The binder covers a largely hydrophobic stretch of strands, with a neighbouring loop and helix, on the epsilon subunit of a bacterial F0F1 ATP synthase. It is a nanobody, with binding loops CDR1, CDR2 and CDR3, and numbering runs sequentially along each chain. All structures and binding changes here are a model's predictions, not observations.

Target sequence: MTLLLSVPTGVVLDVPVTKVSGESDRGSFTLLPRHADGAMLLRPGLLSYVGEDGAEVFVAVDEGVLVKAGEQVRVACMRAVVAGDLEGARSALARHLRERSEHERKARSVLMALEADVLRRLGELR

Starting nanobody: QVQLVESGGGLVQVGGSLRLSCVVSGSINDNYSMGWYRQAPGKRREMVADIFNNDDTNYAGSVKGRFTISRDNAKKTSYLQMNNVKPEDTGVYYCRLIFRRTYWGQGTQVTVSS

The predicted pose of the binder on its target:
């Protein structure tokens, strides 16, 4: 089974794996080579994989999409930090969630201001 | 195929500076994370600093403000700049690479003398 993890800047991981685990919008999941094909939404959280050497690697991910098609698992997300161990990944995730919460508040304020401006301009065209 | 070559260890006076280097030998792309760990005699190996694939950094509390981790993607090299060293910084320093899996270097000795 192969894990292909991509972010907007390119491919972060392209590795043979025996197991992929993580958090979806429907809860925790584990994918093995025989797992049924499908797609799921990922929540911001920890993703992990086990390589052919049996070692587990942890990755802090943002929300995204996971697709399993045969022996290929494709993940597309906005950010991914390959931290290696669980403690490092938890720290990276915690930092990311704090930064993202601040950015989301700022983006929401800008979008609300733009929305109000658009509605005002549309009202002028009546 | 992938090997780590550490260098820059040695003797340094208390309050002095030392720069460690770790060069990745082999074929890798820019999506890697590196770190430095150390082990003092009779103690467990501990994290000193990490630099992740997105260039975020993390430091142990005991070295924060004194040590700086960086990397040069063109040279596939990680650096640990050690400033204002203390006797407790004495130990074997190990490079760690995460590229698809984890790789460890052989270690380089740092000895802080008065």

## Step 1: position 98

Problem: The binder's I98, in CDR3, rests against the target's A83 and G84. What does I to F at position 98 do?

Solution: The replacement is expected to hurt, and the model cannot place the variant reliably. A rigid ring may be too bulky here.

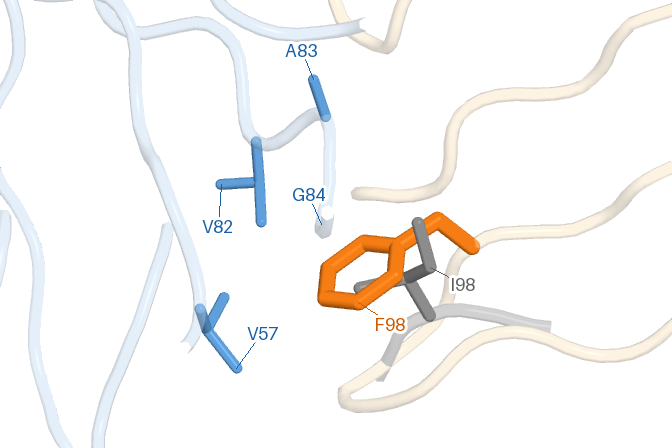
I to F at position 98 near target V82, A83 and G84, with the old side chain gray, the new one orange and target residues blue. These views use one predicted model apiece and draw its polar contacts as dashes; only those that persist from model to model count as bonds in the text.

## Step 2: position 52

Problem: In CDR2, F52 lies against the target's V81 and A83. How does I to F's reverse, F to I at position 52, fare?

Solution: Predicted affinity is far lower, and no dependable pose emerges. Isoleucine is also hydrophobic, but it branches right beside the backbone, which may not fit here.

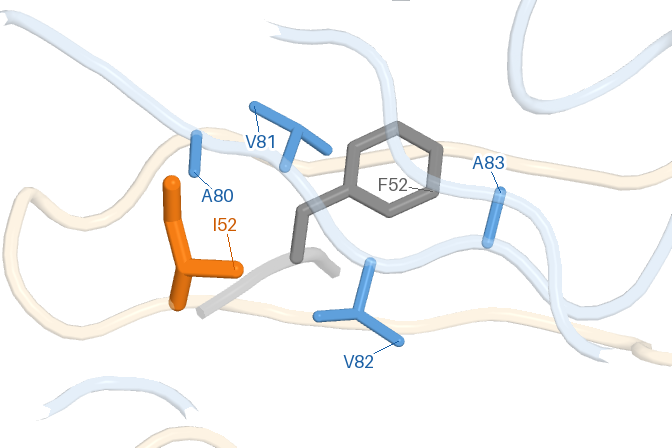
F to I at position 52, with target A80 to A83.

## Step 3: position 33

Problem: S33 in CDR1 hydrogen bonds to the backbone of the target's V82. What follows from S to L at position 33?

Solution: The variant is much less likely to bind, by the model, and its placement is uncertain. Leucine lacks the hydroxyl and probably crowds the strand.

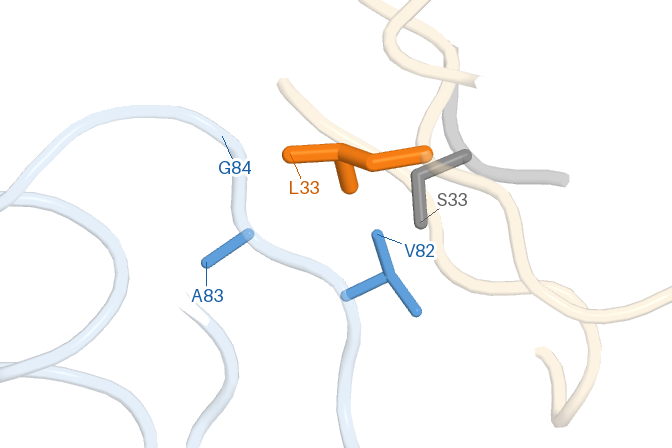
S to L at position 33, laid onto the earlier design's pose, with target V82 to G84.

## Step 4: position 31

Problem: CDR1's N31 hydrogen bonds to the backbone of target V11 and touches V12. What about N to R at position 31?

Solution: Predicted affinity is lower, with no trustworthy pose. Long, charged arginine may be a poor match for these valines.

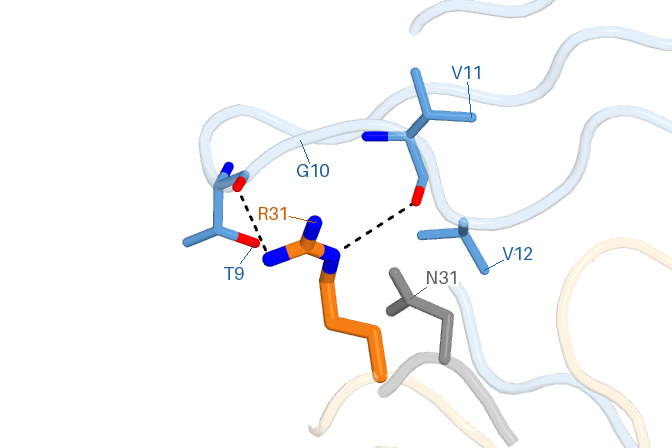
N to R at position 31, with target T9 to V12.

## Step 5: position 101

Problem: R101 in CDR3 forms a salt bridge with the target's D53. What comes of R to Y at position 101?

Solution: Predicted affinity is about the same, so the running best keeps arginine. Tyrosine lies against target G51 and D53, and this packing may offset the lost charge pair.

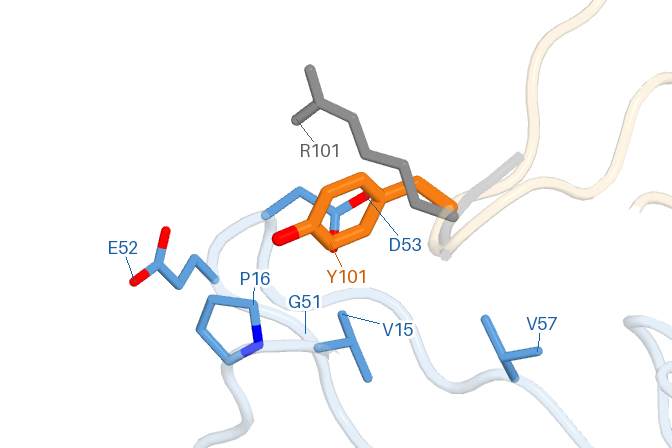
R to Y at position 101, with target G51, E52 and D53.

## Step 6: position 54

Problem: CDR2's N54 only grazes the target's R79 and V81. How does N to W at position 54 turn out?

Solution: It is expected to hurt badly, and the model finds no convincing arrangement. The faint original contacts do not explain this, though the loop may lack room for tryptophan.

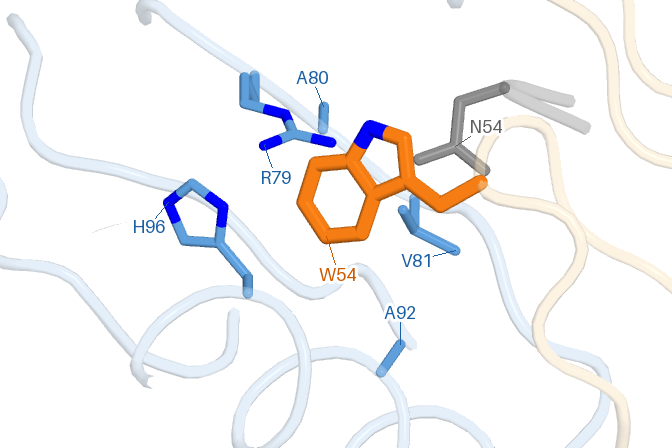
N to W at position 54, with target R79, A80 and V81.

## Step 7: position 56

Problem: D56, in CDR2, makes slight contact with the target's R79 and R95. What is the effect of D to T at position 56?

Solution: By the model, the variant is less likely to bind, and its pose is unclear. Aspartate's negative charge may attract these arginines even with little direct contact.

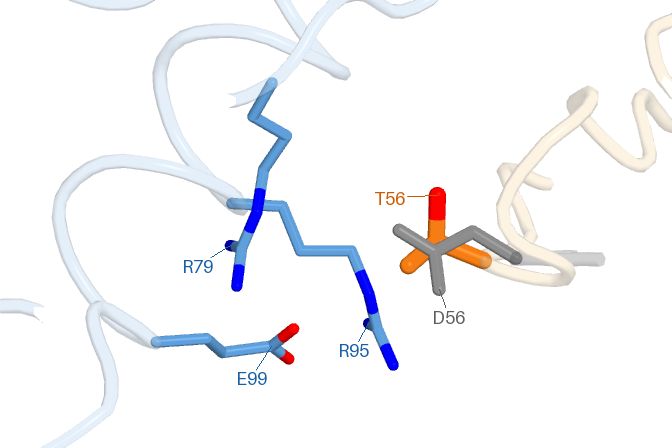
D to T at position 56, with target R79, R95 and E99.

## Step 8: position 58

Problem: N58 in CDR2 just brushes the target's R95. Where does N to W at position 58 lead?

Solution: Predicted affinity is higher, and this becomes the running best. Tryptophan settles against E87, G88 and S91 on the target's helix, where glycine probably leaves room for a broad ring.

The pose also shifts. The binder's F52 reaches target G88 and its N54 meets V81, while its D50 comes near the like-charged D85. The binder loses N31's hydrogen bond to V11, R96's salt bridge with D85 and I98's contact with G84. The helix packing apparently outweighs these costs.

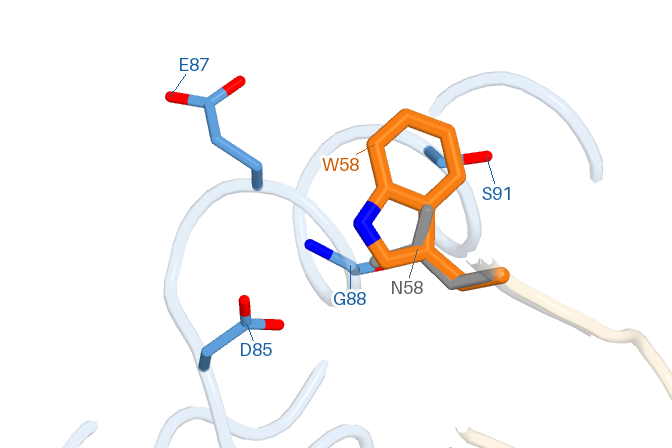
N to W at position 58, the old binder laid onto the new pose, with target E87, G88 and S91.

## Step 9: position 52

Problem: In the shifted pose, the binder's F52 touches target V81, A83, G88 and A92. What does F to I at position 52 do now?

Solution: Again it is expected to hurt severely, and no reliable pose results. Isoleucine's shape seems to suit neither arrangement.

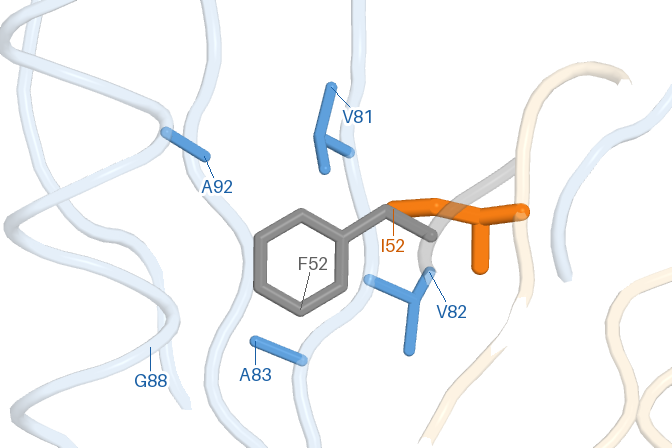
F to I at position 52, with target V81, A83, G88 and A92.

## Step 10: position 50

Problem: CDR2's D50 sits close to the target's D85, and both are negative. What happens with D to E at position 50?

Solution: The variant is more likely to bind, by the model, and takes over as the running best. Glutamate hydrogen bonds to the backbone of target G84 and D85 and rests against G84. The binder's R96 also bonds to the G84 backbone, while its R101 leaves target P16. The like charges remain close, so the benefit probably comes from glutamate's longer reach to the backbone.

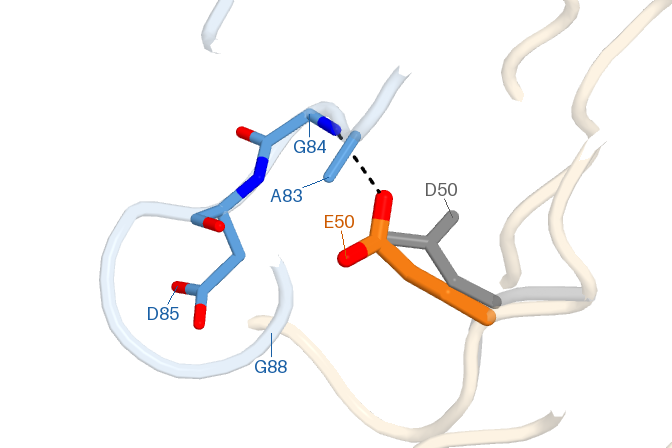
D to E at position 50, with target A83, G84 and D85.

## Step 11: position 96

Problem: R96 in CDR3 touches the target's G84 and hydrogen bonds to its backbone. How does R to N at position 96 compare?

Solution: Predicted affinity is lower. Asparagine holds no lasting contact with the target, presumably being too short. The binder's M47 now meets G84 and its E50 no longer sits near D85's charge, but these changes apparently do not compensate.

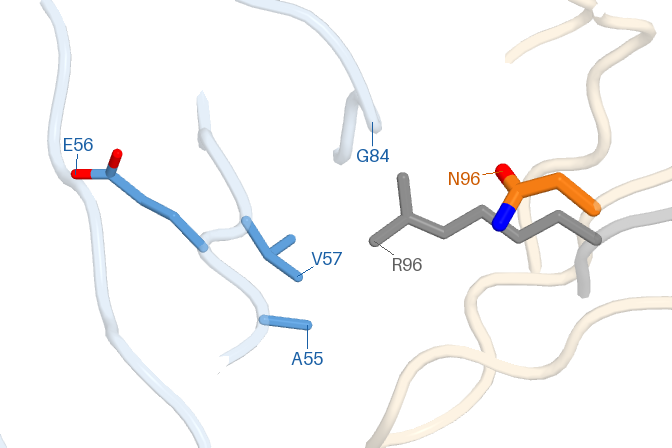
R to N at position 96, with target V57 and G84.

## Step 12: position 52

Problem: The binder's F52 still contacts target V81, A83, G88 and A92. What results from F to L at position 52?

Solution: This is expected to help greatly, and the variant is the new running best. Leucine keeps only V81 and A83. In CDR3, R100 gains contact with target V11 and backbone-to-backbone hydrogen bonds with V12 and D14. The smaller side chain may let the binder seat itself better. Like phenylalanine, and unlike isoleucine, leucine is unbranched at its first side-chain carbon.

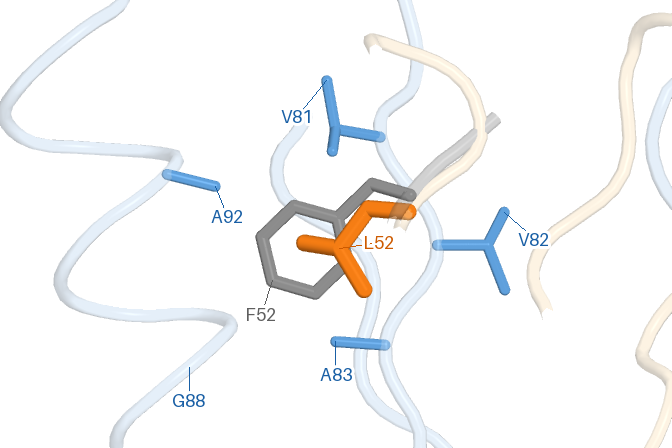
F to L at position 52, with target V81, A83, G88 and A92.

## Step 13: position 53

Problem: CDR2's N53 hydrogen bonds to the backbone of target A80 and V82. What does N to G at position 53 bring?

Solution: Predicted affinity is much lower. Glycine makes no persistent contact with the target, which suggests that asparagine's amide anchors this loop to the strand.

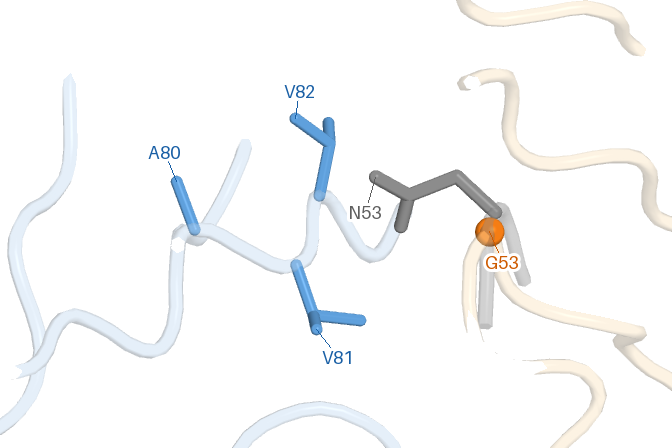
N to G at position 53, with target A80 to V82.

## Step 14: position 53

Problem: The running best retains N53 and its bonds to the target's A80 and V82 backbone. What about N to W at position 53?

Solution: The model finds this variant far less likely to bind and cannot settle on a pose. Neither removing nor enlarging the side chain works, so the amide's geometry probably matters.

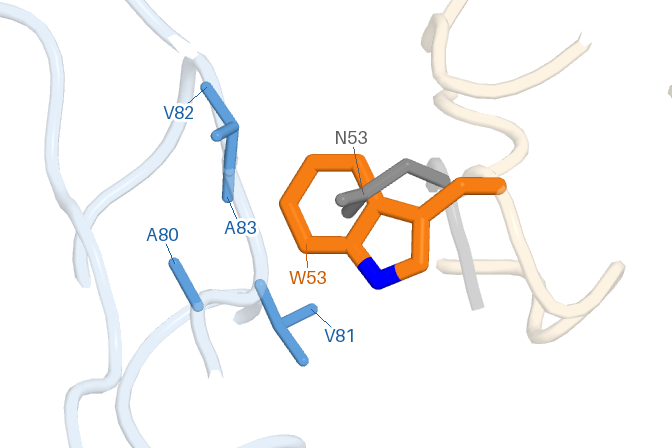
N to W at position 53, laid onto the earlier design's pose, with target A80 to A83.

## Step 15: position 52

Problem: The binder's L52 nestles against target V81 and A83. How does L to I at position 52 fare?

Solution: Predicted affinity is sharply lower, and the pose is uncertain. These side chains are isomers, which points to the place of branching rather than size.

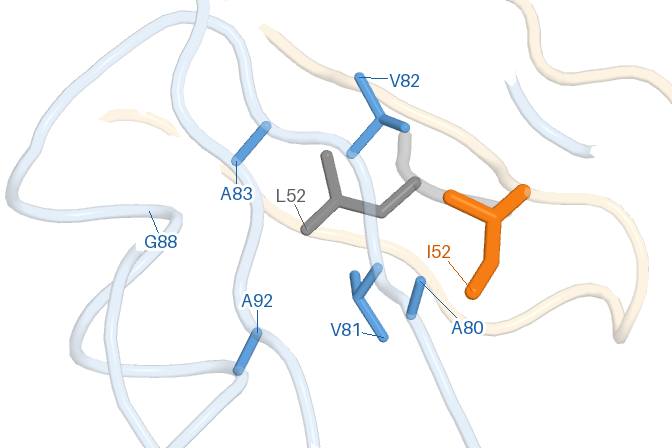
L to I at position 52, with target V81, A83 and G88.

## Step 16: position 33

Problem: The binder's S33 still hydrogen bonds to the backbone of target V82. What does S to L at position 33 do in this setting?

Solution: Once more it is expected to hurt a great deal, with no credible pose. A small polar residue seems necessary here.

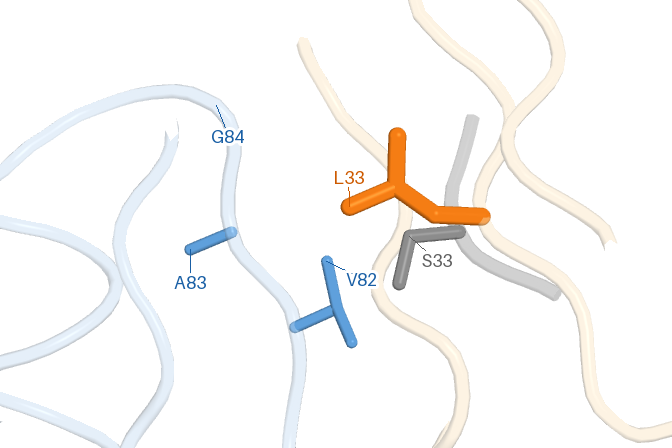
S to L at position 33, with target V82 to G84.

## What the target favors

The best design comes from step 12 and carries N to W at position 58, D to E at position 50 and F to L at position 52. Its predicted affinity is far higher than the starting nanobody's, and its interface is modelled with confidence.

Final nanobody: QVQLVESGGGLVQVGGSLRLSCVVSGSINDNYSMGWYRQAPGKRREMVAEILNNDDTWYAGSVKGRFTISRDNAKKTSYLQMNNVKPEDTGVYYCRLIFRRTYWGQGTQVTVSS

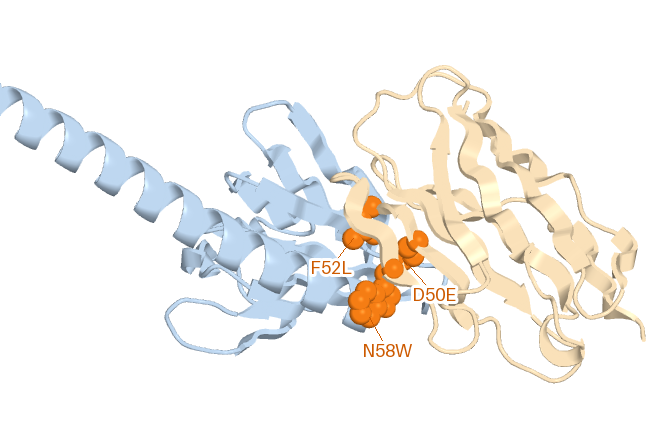
The final complex, with the target pale blue, the binder pale orange and side chains that differ from the start as orange spheres.

The predictions favor polar side chains that reach the target's exposed backbone: the binder's S33 to V82, N53 to A80 and V82, and E50 to G84 and D85, with framework Y37 also bonding to G84. They favor leucine at binder position 52 against target V81 and A83, and a broad ring at 58 against the helix.

Around this core, the binder's D56 pairs with target R95, its I98 lies against V57 and V82, and its R100 pairs backbone to backbone with V12 and D14. Arginine is preferred to asparagine at binder position 96, while 101 tolerated tyrosine in the starting pose.

On the binder, the predictions argue against isoleucine at 52, leucine at 33, and glycine or tryptophan at 53. Arginine at 31, tryptophan at 54, threonine at 56 and phenylalanine at 98 are also disfavored, though each was tried only in the starting design.